Editing an antibody Fv against a DUF3572 protein

The target was a DUF3572 domain-containing protein from Sphingomonadales.

Target sequence: MPPAESNPANLRGSSDSPMTITALTALAWTLEDPARARRLLDLTGLTPETLRAGAGDPHILGAVLDFLAGHEPDLIACAAAIGVGPADLIRARDELQA

Starting Fv, numbered sequentially along each chain: VH: QVQLQESGPGLVKPSETLSLTCTVSGFSVSDSSWHWVRQAPGKGLEWLGVIIPMELTFYNTPFTSRLTISVDTSKNQFSLKLSSVTAADTAVYYCARGPISSRPHWGQGTLVTVSS VL: EIVLTQSPDFQSVTPKEKVTITCRASQSVGNNLHWYQQKPDQSPKLLIKHVSTLESGIPSRFSGSGSGTDFTLTINSLEAEDAATYYCQQGDLVSPTFGQGTKLEIK

A model of the two together, with the target as the first chain:
């Protein structure tokens, strides 16, 4: 499924859906705070290696959005920081998990 | 305050690799997103790619096979390598702290000319 | 890829007049539409984020509006220092794109 040339599994190009782009932006926001990043990894079981290998995987991105949905202050802060509503993040999660 | 400075050769021969470094001061390179954007003479801005914490990278589609962005935490720097360059890669190259849509910091830009 | 098309490409303007620059996206970008200013030989400078929010330190004569695919940058009462090229920009981290630019000159 992922192209070998995007290894270590980085998403590239205009083929990404708006929901995938929203989720990747939310991931970037989550990782920019070290304490929040550690909580993400601890609660999801993801590792830096897994993220680099498969950040574009809908399963992984869904887990990131689940992490945010489980803590409303972070969900609200993330949505504000990246210019969407909290409902947009929930919708992205639901669609990525579908 | 956060400051970014691009450095590297101003002249690169066709078919070779363009290599630039952005030195970051006032902030840890590990804790933010870092972009490369270029601007050909007389043209508009073109986003090349980004590296975010945990060294995840995302590249603009035309560059996916030629572009590598990396981080050196010991020097607090991030770098761009663009392989197999042609005259079309002549541009001013900017490094920037992201997200580009929110509180960006930009370097001053450095001109790279691709010529024999 | 989301293509942003600005209008006009170039405009010569008298100081104190109102200037309007438009940006049209090839598909909806929601409110992820931003405006940059670039003066000759300078780095780009963010003016407006998320359609209408002025970046810190930007004069109130600048304003933005729009939604979906159609957006507008307005400069109320142009100052000489506003001579620059203006870019709309969509997205944040993955696949941001810039419009082709609108150059404003002062008569």
């Amino acid at each position: 499924m992922p192209p070998a040339e995007s290894n270590p599994a980085n998403l590239r190009g205009s083929s990404d859906s708006p929901m995938t782009i929203t989720a990747l932006t939310a991931l970037a926001w989550t990782l920019e705070d070290p304490a929040r990043a550690r909580r993400l990894l601890d609660l999801t079981g993801l590792t830096p290696e897994t993220l680099r290998a498969g950040a574009g995987d809908p399963h992984i991105l869904g887990a990131v959005l689940d992490f945010l949905a489980g803590h409303e202050p972070d969900l609200i802060a993330c949505a504000a920081a990246i210019g969407v509503g909290p409902a947009d993040l929930i919708r992205a999660r639901d669609e990525l998990q579908a | 305050q956060v400051q970014l400075q691009e450095s590297g050769p101003g002249l690169v021969k066709p078919s070779e690799t363009l290599s630039l470094t952005c030195t970051v001061s006032g902030f840890s390179v590990s804790d933010s997103s870092w972009h490369w954007v270029r601007q050909a003479p007389g043209k508009g801005l073109e986003w090349l790619g980004v590296i975010i914490p945990m060294e995840l990278t995302f590249y603009n589609t035309p560059f996916t096979s030629r572009l590598t962005i990396s981080v050196d935490t010991s020097k607090n720097q991030f770098s761009l390598k663009l392989s197999s360059v042609t005259a079309a890669d002549t541009a001013v190259y900017y490094c920037a702290r992201g997200p580009i849509s929110s509180r960006p910091h930009w370097g001053q830009g450095t001109l790279v000319t691709v010529s024999s | 890829e989301i293509v942003l098309t600005q209008s006009p490409d170039f405009q010569s303007v008298t100081p104190k007049e109102k200037v309007t620059i438009t940006c049209r996206a090839s598909q909806s970008v929601g409110n992820n539409l931003h405006w940059y200013q670039q003066k000759p030989d300078q780095s780009p400078k963010l003016l407006i984020k998320h359609v209408s929010t002025l970046e810190s330190g930007i004069p109130s004569r600048f304003s933005g509006s729009g939604s979906g695919t159609d957006f507008t940058l307005t400069i109320n009462s142009l100052e000489a220092e506003d001579a620059a090229t203006y870019y709309c920009q969509q997205g944040d981290l993955v696949s941001p794109t810039f419009g082709q630019g609108t150059k404003l000159e002062i008569k």

Every structure and every effect on binding described here was computed, not measured in an experiment.

Step 1. VH F58P+Y59R scored below the starting design, which remained the reference. In CDR-H2, Phe58 had rested against target Leu11 and Leu24, whereas the smaller proline reached only Leu11. VH Arg59 traded the tyrosine's contact with target Arg12 for one with Asn10 and a hydrogen bond to the Leu11 backbone. VH Leu56 also lost target Leu51, so reduced hydrophobic packing was a plausible cause.

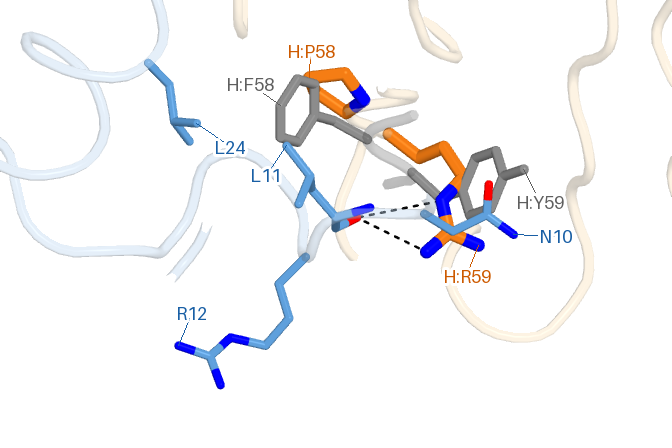
VH F58P+Y59R near target Asn10, Leu11, Arg12 and Leu24, with old side chains gray, new ones orange and target residues blue. Each close-up shows one of several predicted models, with close polar atoms joined by dashes; the text counts only contacts that most of the models share.

Step 2. VH L56N+G98Q also scored below the reference. VH Leu56 had lain against Leu51 and Arg52 on a target helix, but the polar asparagine met Ala55 instead, and Gln98 in CDR-H3 found no stable partner. The binder shifted, costing VH Ser33 its hydrogen bonds to target Glu32 and VH Ile52 its contact with Ala28.

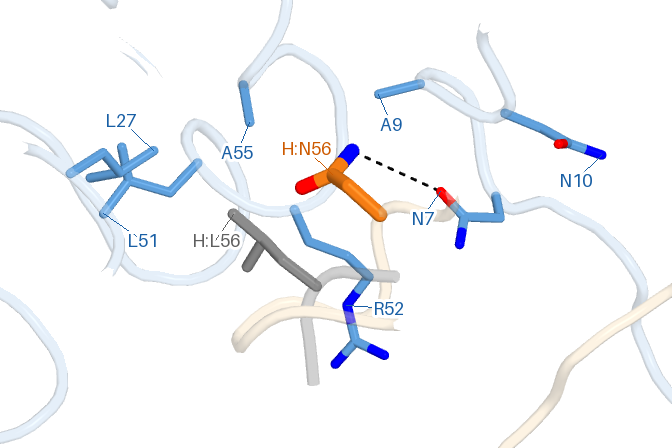
VH L56N with target Leu27, Leu51, Arg52 and Ala55.

Step 3. With VH L56Y + VL L93Y, the design scored far below the reference. VH Tyr56 kept the leucine's partners and added target Leu27 and Ala55. Tyr93 in CDR-L3 spread beyond target Ala28 to Thr25, Trp29 and Glu32, and both tyrosines formed hydrogen bonds. Although VH Tyr59 lost target Arg12, the contacts did not explain so large a drop.

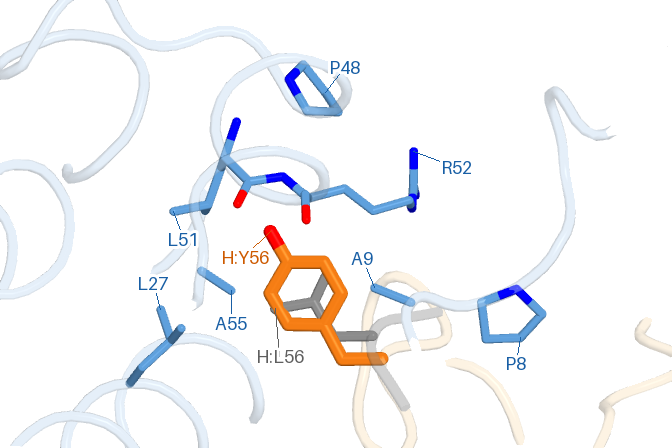
VH L56Y beside target Leu27, Leu51, Arg52 and Ala55.

Step 4. VH L56T + VL L93R scored far below the reference too. The variant could not be placed reliably on the target, leaving its contacts unknown. Both leucines had covered helical surface, which a small polar threonine and a charged arginine may have suited poorly.

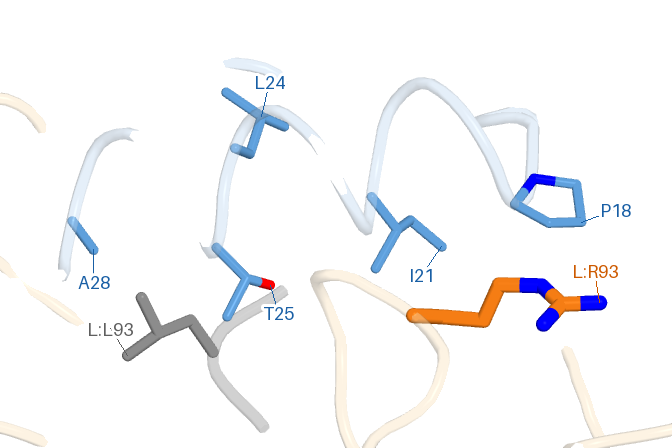
VL L93R overlaid on the reference pose, near target Ile21, Leu24, Thr25 and Ala28.

Step 5. VH D31L+L56D came in far below the reference, again without a dependable pose. Asp31 in CDR-H1 had only grazed target Glu32 and Pro34. Burying an aspartate where VH Leu56 had met target Leu51 could be costly, even with Arg52 nearby, but the edits were not tested separately.

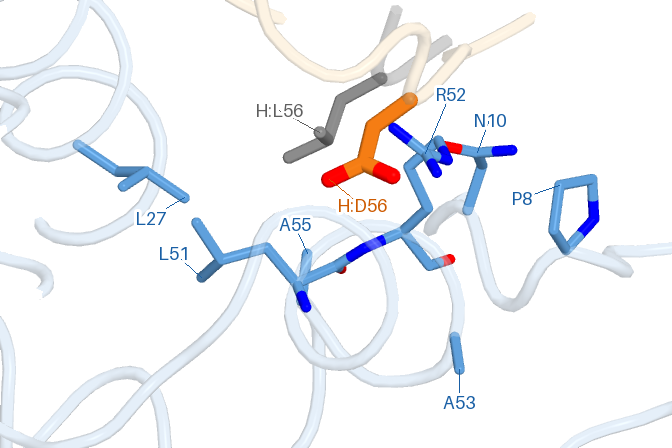
VH L56D overlaid on the reference pose, near target Leu51, Arg52 and Ala55.

Step 6. VH I100M + VL N32S scored above the reference and replaced it. Neither isoleucine nor methionine at VH 100 held a steady contact, and VL Ser32 brushed target Ile82 and Gly83 as the asparagine had. Neighbouring VL Asn31, however, gained a backbone-to-backbone hydrogen bond with Gly83, suggesting an indirect benefit from how CDR-L1 settled.

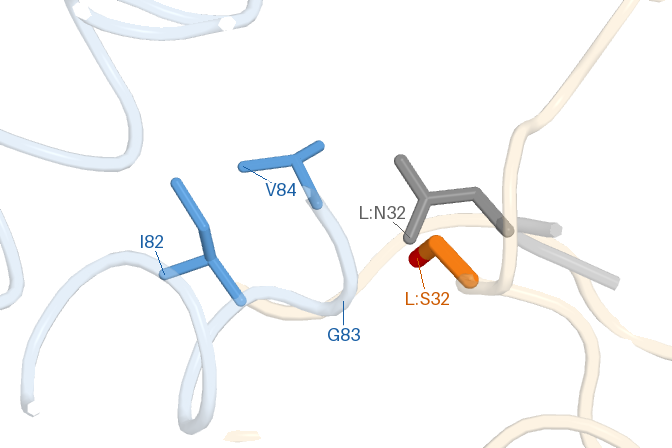
VL N32S with target Ile82, Gly83 and Val84.

Step 7. Adding VH S32K+G98Y lifted the score above the reference, and both edits were carried forward. Where VH Ser32 had hardly reached target Glu32, lysine lay against it and hydrogen-bonded to its backbone. VH Tyr98 made no lasting contact, yet VH Arg97 gained a salt bridge to Glu32 and VH Met100 settled onto Trp29 and Ala81. These gains apparently outweighed VH Thr64 losing target Arg12, though either edit could have driven them.

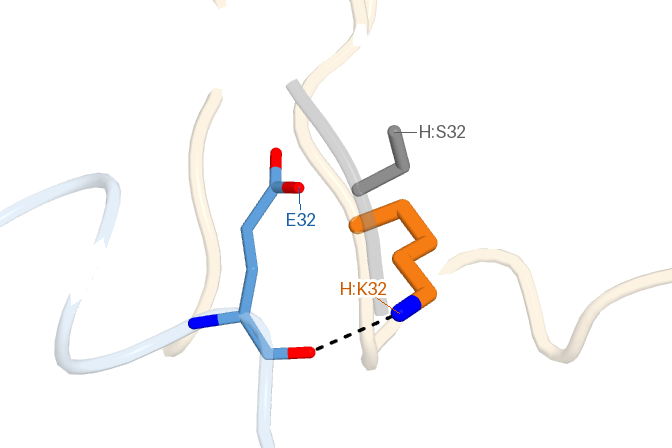
VH S32K beside target Glu32.

Step 8. VH K32R+E55W scored below the new reference. VH Arg32 preserved the charge and the hydrogen bond to the target Glu32 backbone but lost the lysine's packing. VH Trp55 only skimmed target Arg52, as glutamate had. The lost packing or a poorly buried ring might have been responsible.

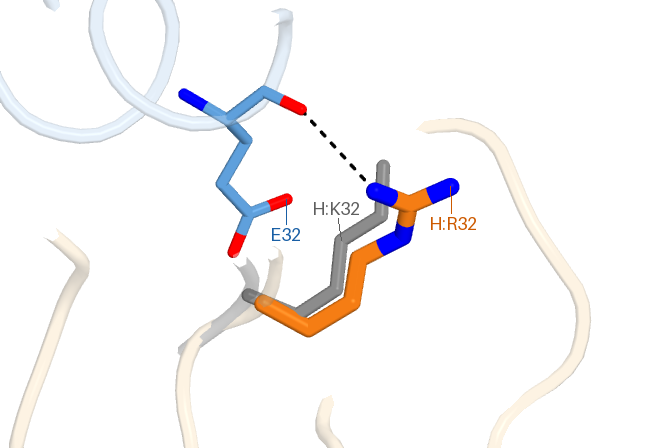
VH K32R beside target Glu32.

Step 9. VH E55Q + VL D92G scored level with the reference and was not kept. VH Gln55 stayed at the fringe of target Arg52, while glycine removed the contact between VL Asp92 and target Ile82. Neither acidic side chain appeared essential.

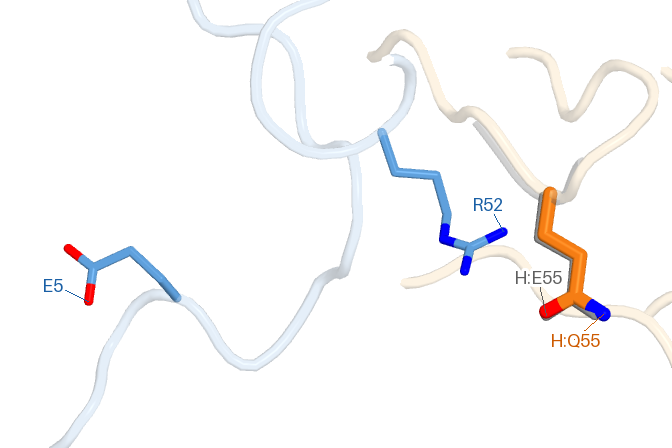
VH E55Q with target Glu5 and Arg52.

Step 10. VL D92G+V94K roughly tied with the reference, which stayed in place. VL Lys94 exchanged valine's hydrophobic contact with target Leu24 for a salt bridge to Asp16 in a target loop, and VL Leu93 picked up Thr25. Glycine again gave up target Ile82, so gains and losses may have cancelled.

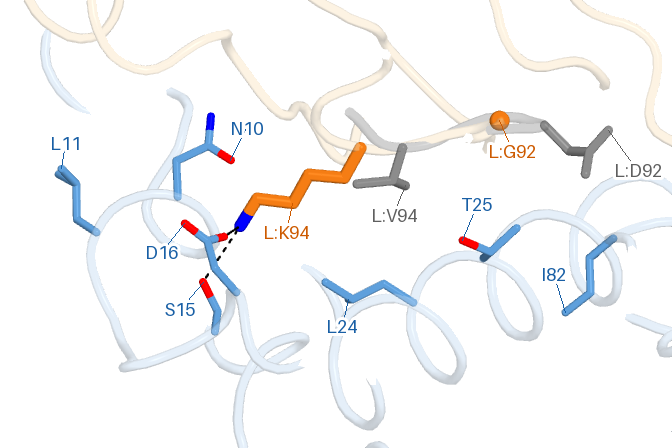
VL D92G+V94K with target Asp16, Leu24, Thr25 and Ile82.

Step 11. VL G30K+V94K scored above the reference and took its place. VL Lys94 again paired with target Asp16. VL Gly30 had scarcely touched target Gly83, but lysine reached Val84 and the acidic Asp88, despite the like charge of Arg91 close by. VL Leu93 gained target Leu24 and Thr25, while VH Met100 traded Ala81 for Ala28. Compared with step 10, the advantage could have come from adding Lys30, retaining Asp92, or both.

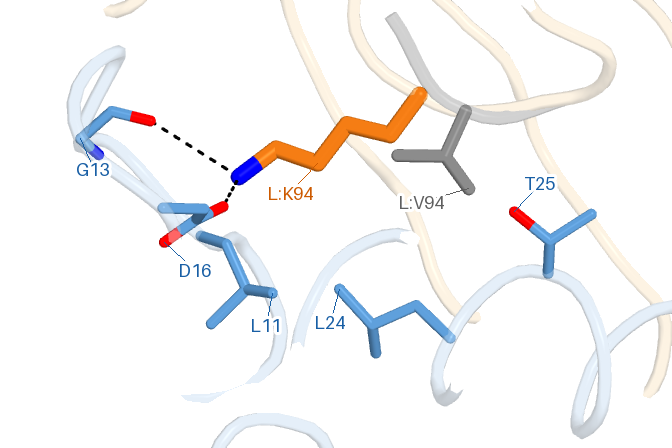
VL V94K near target Leu11, Asp16, Leu24 and Thr25.

Step 12. VH T57Y + VL L93M dropped the score far below the reference. VL Leu93 had covered target Leu24, Thr25 and Ala28, and VH Thr57 had skirted the loop from Ala9 to Leu11. Neither replacement held a contact. The pose moved, pulling VH Met100 off target Trp29 and Ile82 and VL Lys30 off Val84. Leucine's branched shape may have mattered, or the tyrosine may have been too bulky.

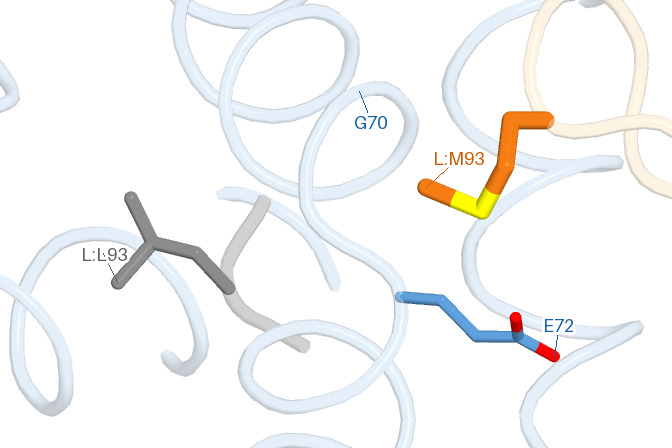
VL L93M near target Gly70 and Glu72, with the reference binder overlaid on the variant's pose.

Step 13. VH D31L+M100F scored about even with the reference and was not retained. VH Leu31 turned a glancing contact with target Pro34 into packing. VH Phe100 kept methionine's partners, target Ala28, Trp29 and Ile82, and added Thr25, Glu32 and Ala81, while target Leu24 passed from VL Leu93 to Lys94. The broader coverage brought no gain in predicted binding.

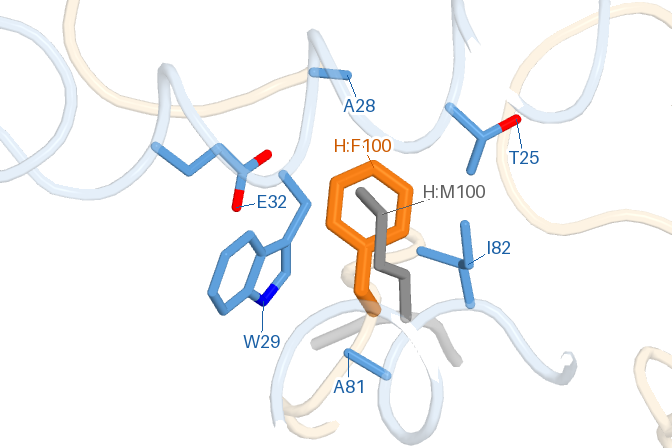
VH M100F among target Thr25, Ala28, Trp29, Glu32, Ala81 and Ile82.

Step 14. For VH L56F+R97K, the score fell below the reference. VH Phe56 added target Leu27, Leu31 and Ala55 to the leucine's contacts, but VH Lys97 lost arginine's salt bridge with target Glu32, perhaps for lack of reach. VL Leu93 also left target Leu24. The broken bridge was a plausible cause, although an aromatic at VH 56 had accompanied the drop in step 3 as well.

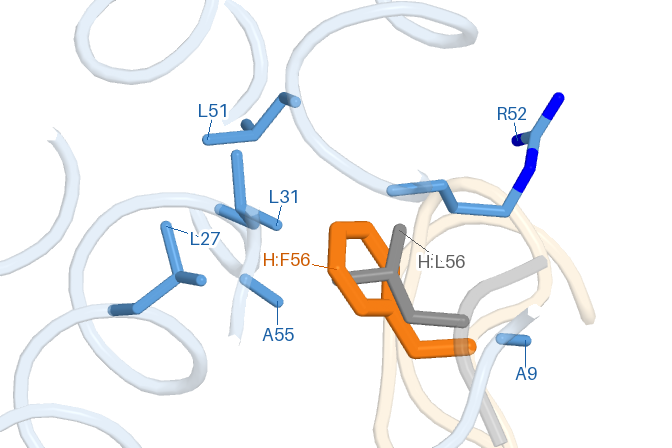
VH L56F with target Leu27, Leu31, Leu51, Arg52 and Ala55.

Step 15. VH M54Q + VL N31D scored far below the reference. VH Met54 had occupied a hydrophobic patch formed by target Leu31, Leu41 and Pro48, whereas the similarly sized but polar glutamine only hydrogen-bonded to Arg52. VL Asp31 lost asparagine's packing and backbone bond with target Gly83. The binder adopted a different pose, which either loss could have prompted.

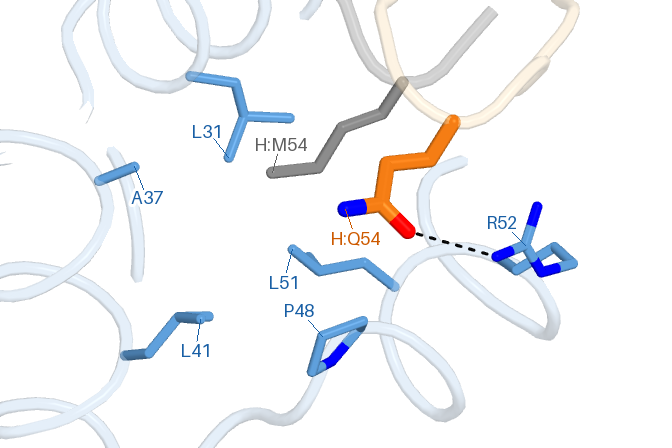
VH M54Q near target Leu31, Leu41, Pro48 and Arg52.

Step 16. VH M54Y+F58E landed far below the reference. VH Tyr54 kept target Leu31 and the backbone bond to Arg52 but lost Leu41 and Pro48. VH Glu58 lost target Leu11 and set a charge against Leu24. As the binder shifted, VL Lys30 left target Asp88 and VL Lys94 left Asp16. A rigid ring and an acid probably matched these hydrophobic patches poorly.

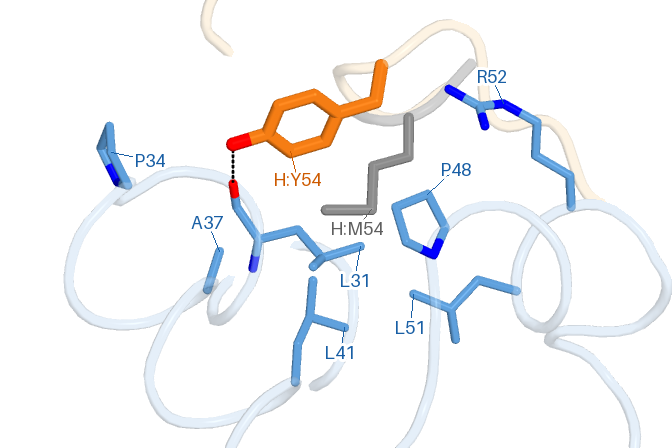
VH M54Y near target Leu31, Leu41, Pro48 and Arg52.

The best design overall came from step 11. It carried VH S32K+G98Y+I100M and VL G30K+N32S+V94K, scored far above the start and had a confidently predicted interface.

Final sequence: VH: QVQLQESGPGLVKPSETLSLTCTVSGFSVSDKSWHWVRQAPGKGLEWLGVIIPMELTFYNTPFTSRLTISVDTSKNQFSLKLSSVTAADTAVYYCARYPMSSRPHWGQGTLVTVSS VL: EIVLTQSPDFQSVTPKEKVTITCRASQSVKNSLHWYQQKPDQSPKLLIKHVSTLESGIPSRFSGSGSGTDFTLTINSLEAEDAATYYCQQGDLKSPTFGQGTKLEIK

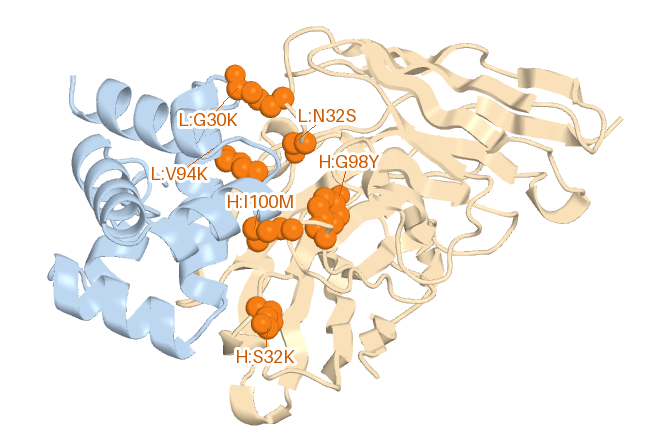
The whole final complex, with the target pale blue, the binder pale orange and side chains that differ from the start as orange spheres.

Against this target, the predictions favored a hydrophobic core of well-fitted side chains. In CDR-H2, that meant Met54 on target Leu31, Leu41 and Pro48, Leu56 on target Leu51 and Arg52, and Phe58 on target Leu11 and Leu24. VH Ile52, VH Pro53 and VL Leu93 covered the target helix from Leu24 to Glu32, joined by either methionine or phenylalanine at VH 100.

Around that core, they favored polar and positive partners for the target's acids: VH Lys32, Ser33 and Arg97 at Glu32, VL Lys94 at Asp16, and VL Lys30 at Asp88. VL Asn31 added a backbone bond to target Gly83.

Because edits came in pairs, each single-position preference remained an inference. With that caution, the predictions argued against replacing VH Leu56 or VL Leu93, putting glutamine or tyrosine at VH 54, removing the ring at VH 58, or swapping lysine and arginine around target Glu32. Larger side chains that simply touched more of the target did not reliably improve predicted binding.